The target was the bacterial ribonuclease VapC, with the sequence: MGRAVPGDPVGDLILVDTSAYFALVDKSDRHHSSAVAFIRSNIVLLATTDLTLVETLNLVRARLGHSHAVRLGRQLLNPALTTVLKVSDEDMAQGWRLFQRYLDKDFSFTDCTSFALMERLRITTAFAFDLHFHQYGRFTIVP

The starting binder was a nanobody: EVQLVESGGGVVQPGGSLRLSCVASRIISRLQLVAWYRQTPGNQRDWLATIFITGRTNYADSVKGRFTVSRDNAKNTVYLQMNSLRPEDTALYYCRDLTNDYWGQGTLVTVSS

Predicted starting complex, target first:
Amino acid sequence: MGRAVPGDPVGDLILVDTSAYFALVDKSDRHHSSAVAFIRSNIVLLATTDLTLVETLNLVRARLGHSHAVRLGRQLLNPALTTVLKVSDEDMAQGWRLFQRYLDKDFSFTDCTSFALMERLRITTAFAFDLHFHQYGRFTIVP
Amino acid sequence: EVQLVESGGGVVQPGGSLRLSCVASRIISRLQLVAWYRQTPGNQRDWLATIFITGRTNYADSVKGRFTVSRDNAKNTVYLQMNSLRPEDTALYYCRDLTNDYWGQGTLVTVSS
């Protein structure tokens, strides 16, 4: 049964973090090969959040340039290719509580809203290379 | 503004069937991840089923085998086929767009002899 929090079950969906998208786009990223290998073998549906989308496009634009950001944005903003979940008011409120609670962690507010959304929807798996998802300790981290 | 509209509720005898519909009012707000819930008076809304844009589905144990969720992407519509209805299925039924976090207004299903 493995349920972490009450909420709306979505089954076998994987939430993609900014670190995973960045690793996929930047061929020089230390995790690039691992990220590509995971995508090639994965059959589970992938989603991200609207806040993660914003963070990801801003990061890619800053680090890799406008053309990389536009190319990725075309994929992420196409609902036929990417499921983008809205961080709800409930997720925002819970994310704020999590942000305040973890004094000894370096969680961003975006991370906390992703944690809250995942718990609400009973998404148990994240595609991420960021240590913060491991540190939160409630999810399976892939690859 | 986006609205979800449920329809198809009504009165049915035990053992009967109904098909509920959930449609988004604006075509540009393509339904991606939609769930059905139900609520009896004095209780929280109970999750029943979820459907993805790809057609994948997930069901609560209480309705697995009796209820089937489906979608028609051309009509931007999600359906809940309810078979072998029981009096305890009497409730107000809602669809929810989980992607954008919108609720419909609900459609009443009454199962009584």

All structures were generated by a model, and the effects on binding were predicted by rating those interfaces, with nothing measured.

The first variant put isoleucine in place of Thr99 in CDR3 (numbering sequentially along the chain), whose backbone hydrogen-bonded to that of the target's Lys86. It scored far below the starting design, which remained the reference, and could not be placed on the target with confidence. Isoleucine can make the same backbone bond, so its extra bulk or missing hydroxyl was probably the trouble.

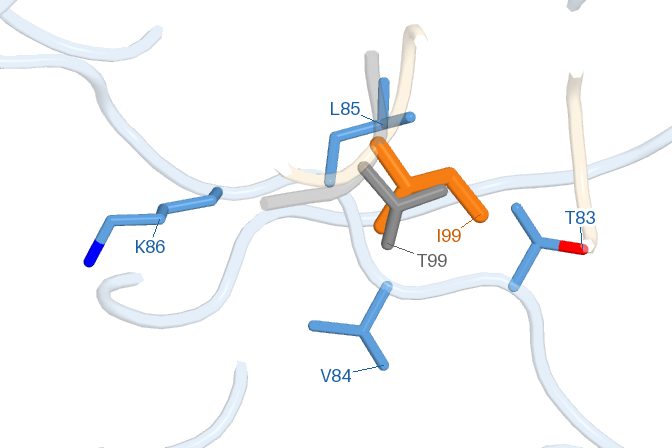
Isoleucine (orange) in place of Thr99 (gray), with target residues Thr83 to Lys86 in blue. Dashes in these pictures mark polar contacts in a single prediction; the discussion ignores those that don't recur across predictions.

Next came tyrosine in place of Arg30, a CDR1 residue with no consistent contact with the target. This variant came out behind in the prediction and was dropped. Its binding mode was uncertain, and the contacts did not explain the loss.

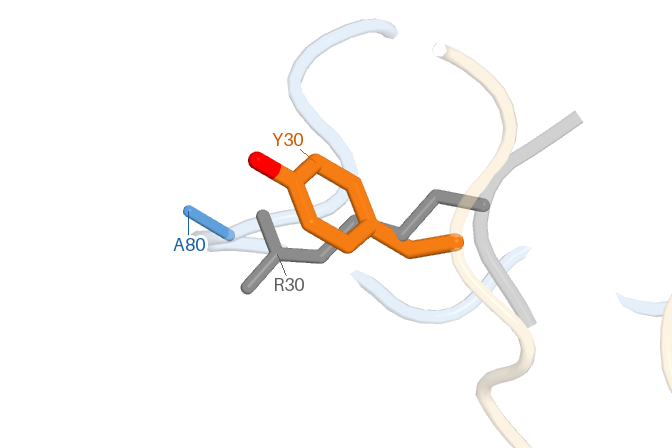
Tyrosine in place of Arg30, with the target's Ala80.

Two edits then came together: lysine in place of Gln32 in CDR1 and aspartate in place of Asn58 in CDR2. Gln32 had rested against the target's Pro79, while Asn58 only grazed the target loop from Pro9 to Gly11. The pair was predicted to stabilize the complex and became the reference. Lys32 hydrogen-bonded to the Pro79 backbone, and Asp58 formed a salt bridge with the target's Arg122. The nanobody also shifted: its Thr99 gained contact with the target's Leu85, while its Leu33 left the target's Val10 and its Trp47 and Thr50 left Pro9. The new polar bonds may have outweighed those losses, but neither edit was tested alone.

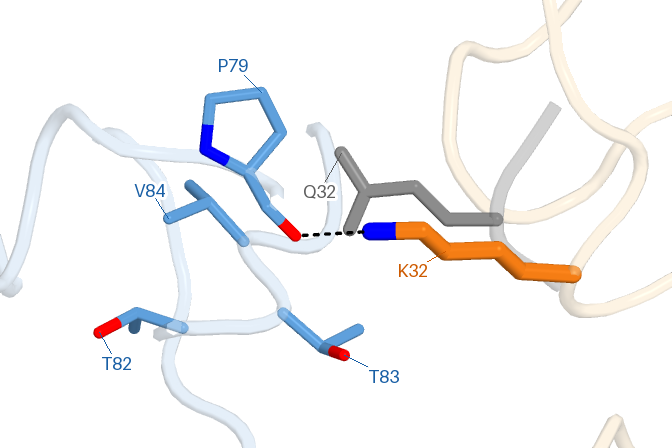
Lysine in place of Gln32, with the target's Pro79, Thr82, Thr83 and Val84.

The following variant had aspartate in place of Arg56. This CDR2 arginine made a salt bridge with the target's Asp12 and a hydrogen bond to the backbone of the target's Arg122, although it lay near that residue's positive charge. The edit underperformed badly in silico and was discarded. No reliable binding mode emerged. Relief from the repulsion between arginines probably counted for little against losing both bonds and setting a carboxylate beside Asp12.

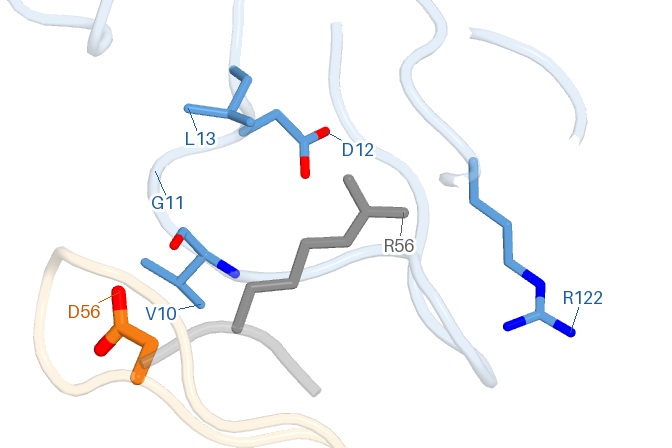
Aspartate in place of Arg56, with the target's Val10 to Leu13 and Arg122.

In CDR3, leucine was tried in place of Asp101, which lay against the target's Lys86 and Ser88. It scored far below the reference and was not kept. The model found no convincing arrangement for this complex, perhaps because a hydrophobic side chain was a poor match for those polar neighbors.

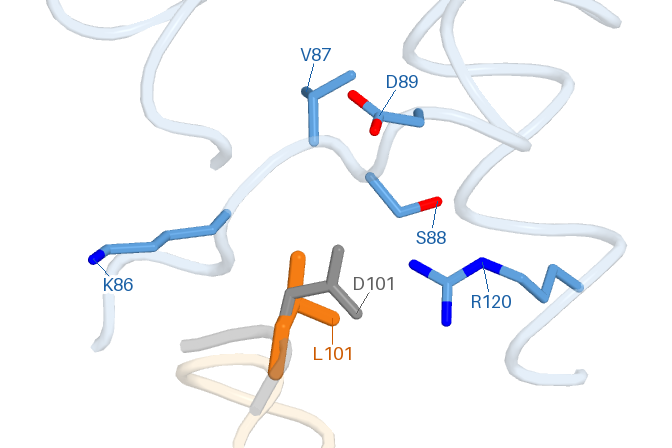
Leucine in place of Asp101, with the target's Lys86 to Asp89 and Arg120.

Another variant put leucine in place of Ile53, a CDR2 residue that just brushed the target's Leu45. It came out ahead in the prediction and was carried forward. Leu53 now made fuller contact with Leu45. The two side chains are isomers, so the gain probably came from shape, with the branch point one carbon farther from the backbone.

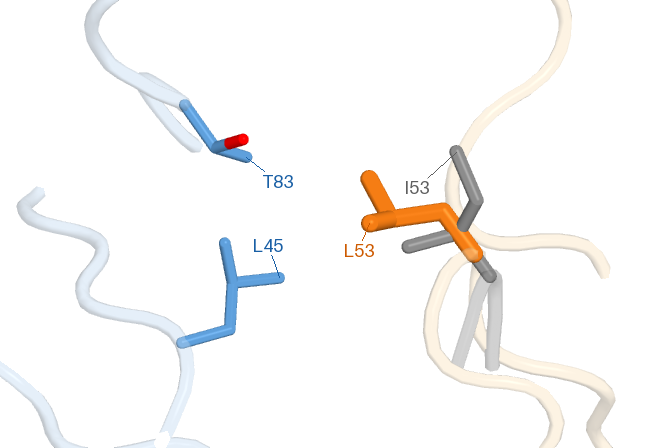
Leucine in place of Ile53, with the target's Leu45 and Thr83.

Histidine was then tried in place of Arg56, which in this reference touched the target's Pro9 and still hydrogen-bonded to the backbone of the target's Arg122. The edit was predicted to destabilize the complex severely, so arginine stayed. The variant had no dependable placement. Histidine is shorter and mostly neutral, and likely supplied neither the reach nor the charge of arginine.

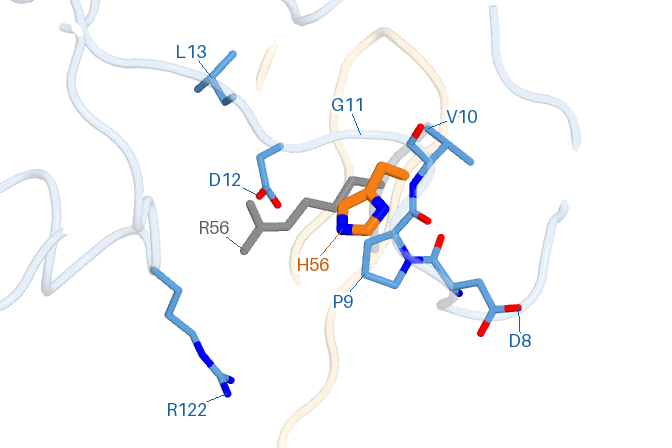
Histidine in place of Arg56, overlaid on the reference's pose, with the target's Asp8 to Leu13 and Arg122.

The next edit was valine in place of Leu33, a CDR1 residue nestled against the target's Leu13 and Leu85. This variant fell far behind in the prediction and was set aside. Its position on the target was unresolved, but valine, one carbon smaller and branched nearer the backbone, plausibly could not span that hydrophobic patch.

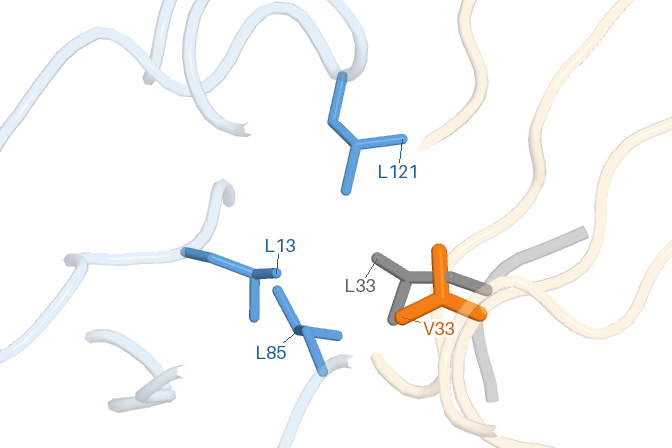
Valine in place of Leu33, with the target's Leu13, Leu85 and Leu121.

Back in CDR3, asparagine went in place of Leu98, which had leaned on the target's Leu121. The variant outperformed the reference in silico and replaced it. Asn98 kept the Leu121 contact and added a hydrogen bond to the target's Arg120. An amide of roughly leucine's shape seems to have suited this end of a target helix, where charged and hydrophobic residues sit side by side.

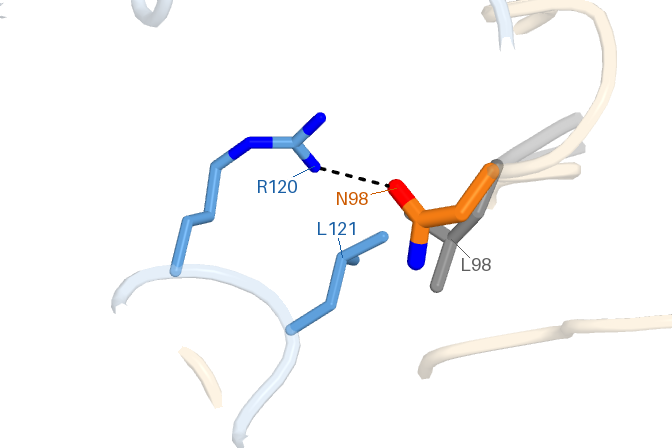
Asparagine in place of Leu98, with the target's Arg120 and Leu121.

A further variant combined asparagine in place of Arg56 with glutamate in place of Asp101. On the target, Arg56 had been bonded to Asp12 and the Arg122 backbone, and Asp101 had touched Lys86 and Ser88. The combination scored far below the reference, and neither edit was retained. Asn56 hydrogen-bonded to Asp12, but the salt bridge and backbone bond were gone. Glu101 kept its neighbors and gained a salt bridge to the target's Arg120, while the binder's Asn98 lost its bond to that arginine. Losing Arg56 was a likely cause, given the other substitutions there, though competition for Arg120 may have contributed.

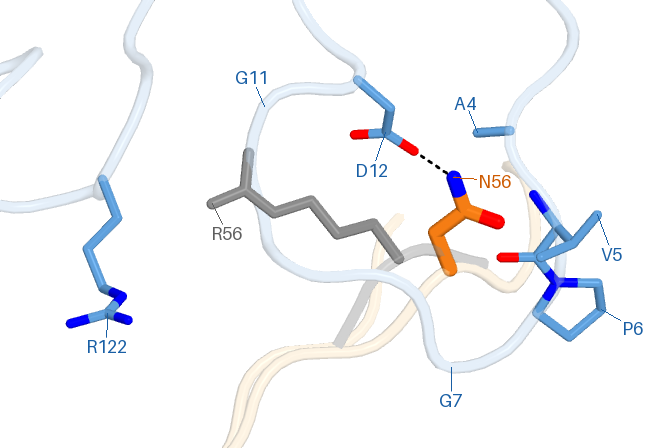
Asparagine in place of Arg56, with target residues including Gly11, Asp12 and Arg122.

Glutamate was next put in place of Arg96, a CDR3 residue that formed a salt bridge with the target's Glu90 while lying near the target's like-charged Arg120. The variant underperformed by a wide margin in silico and was dropped. It gave no trustworthy model of the complex. Reversing the charge presumably turned attraction to Glu90 into repulsion, with too little compensation from Arg120.

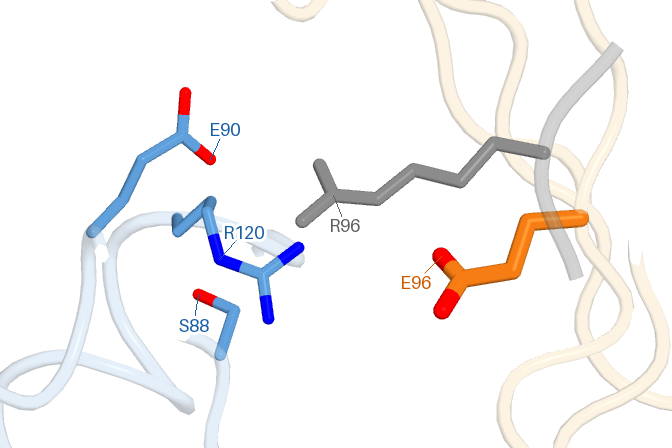
Glutamate in place of Arg96, with the target's Ser88, Glu90 and Arg120.

Lysine in place of Arg96 altered the same partner of the target's Glu90, this time keeping the positive charge. It was predicted to destabilize the complex greatly, and the reference stood. Here too the binding mode was unclear. Charge alone was apparently insufficient, and both results suggested a need for arginine's length or its flat guanidinium group, which can donate several hydrogen bonds.

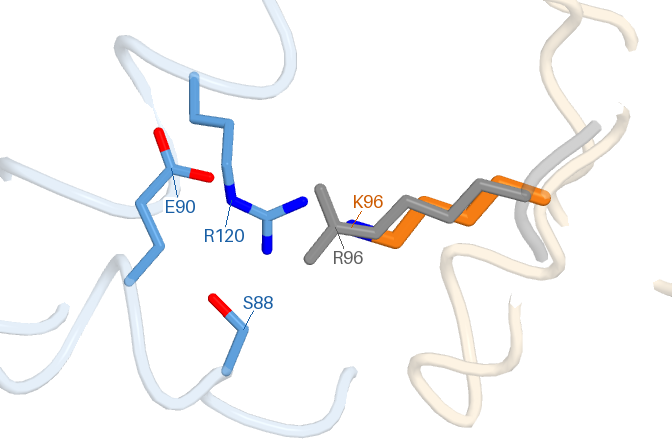
Lysine in place of Arg96, with the target's Ser88, Glu90 and Arg120.

Farther along CDR3, aspartate was tried in place of Asn100, which made only glancing contact with the target's Lys86. It scored below the reference and was not adopted. Asp100 remained just as peripheral and formed no salt bridge with the lysine, so the contacts left the decline unexplained.

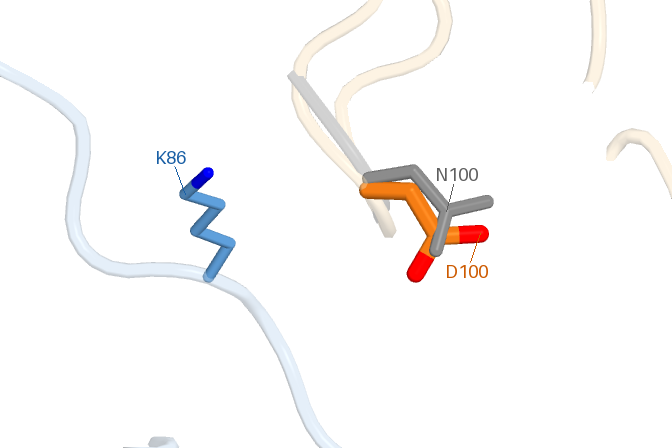
Aspartate in place of Asn100, with the target's Lys86.

Then came glycine in place of Lys32, the CDR1 residue bonded to the backbone of the target's Pro79. The variant came out far behind in the prediction, so lysine was retained. Gly32 made no lasting contact, and a new one between the binder's Leu53 and the target's Thr83 did not make up for it. The lost hydrogen bond probably mattered, and glycine may also have loosened the loop.

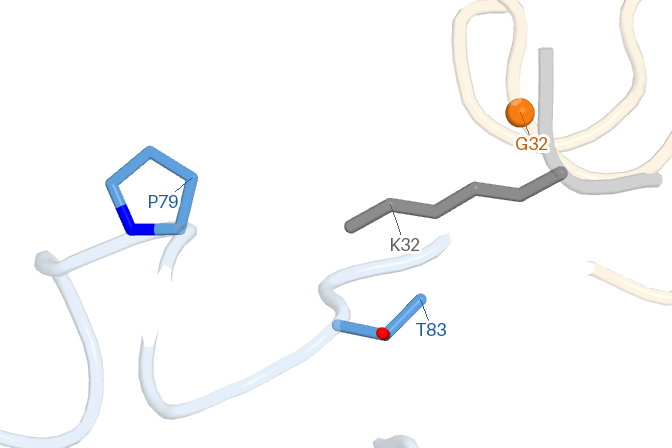
Glycine in place of Lys32, with the target's Pro79 and Thr83.

In CDR2, methionine went in place of Leu53, which sat against the target's Leu45. This variant scored above the reference and took its place. Met53 touched the same residue, so no new partner explained the gain, although a longer, more flexible side chain may have fitted that surface more closely.

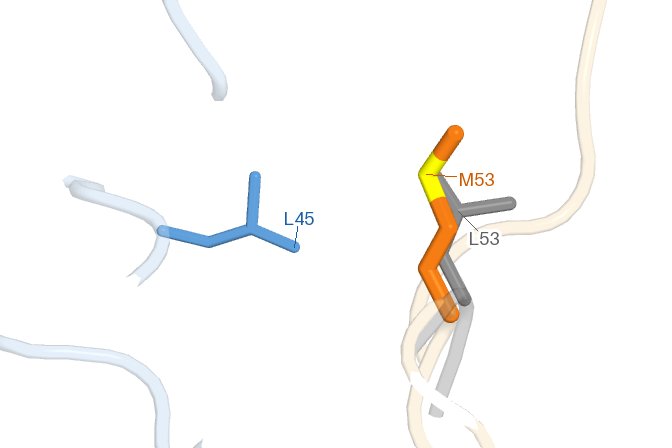
Methionine in place of Leu53, with the target's Leu45.

That variant was the best of the run, carrying Lys32, Met53, Asp58 and Asn98. It scored far above the starting design, with a moderately confident predicted interface. Its sequence was: EVQLVESGGGVVQPGGSLRLSCVASRIISRLKLVAWYRQTPGNQRDWLATIFMTGRTDYADSVKGRFTVSRDNAKNTVYLQMNSLRPEDTALYYCRDNTNDYWGQGTLVTVSS

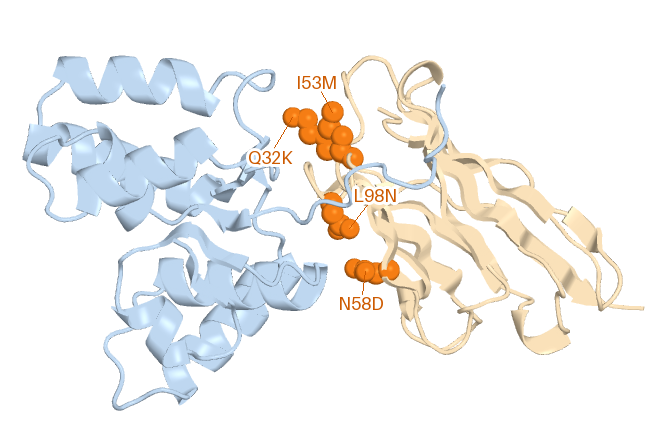
The final complex, with the target in pale blue, the binder in pale orange and the side chains that differ from the start as orange spheres.

Against this target, the predictions favored a binder with arginine at both 56 and 96, the first engaging the target's Asp12 and Arg122 backbone, the second its Glu90. They favored leucine over valine at binder position 33, which ended up against the target's Leu121, and methionine over leucine over isoleucine at 53, facing the target's Leu45. The binder's Phe52 covered the target's Leu13 but was never varied.

Elsewhere the predictions favored polar binder side chains: Lys32 at the target's Pro79 backbone, Asn98 at its Arg120, Thr99 along its Leu85 and Lys86, and Asp101 beside its Lys86 and Ser88. Asp58, next to the target's Arg122, was favored only as part of a pair with Lys32. The changes to avoid, on these predictions, were replacing either arginine, even with lysine at 96, trimming the side chains at 32 or 33, and putting hydrophobic residues at 99 or 101. Tyrosine at 30 and aspartate at 100 carried smaller predicted costs.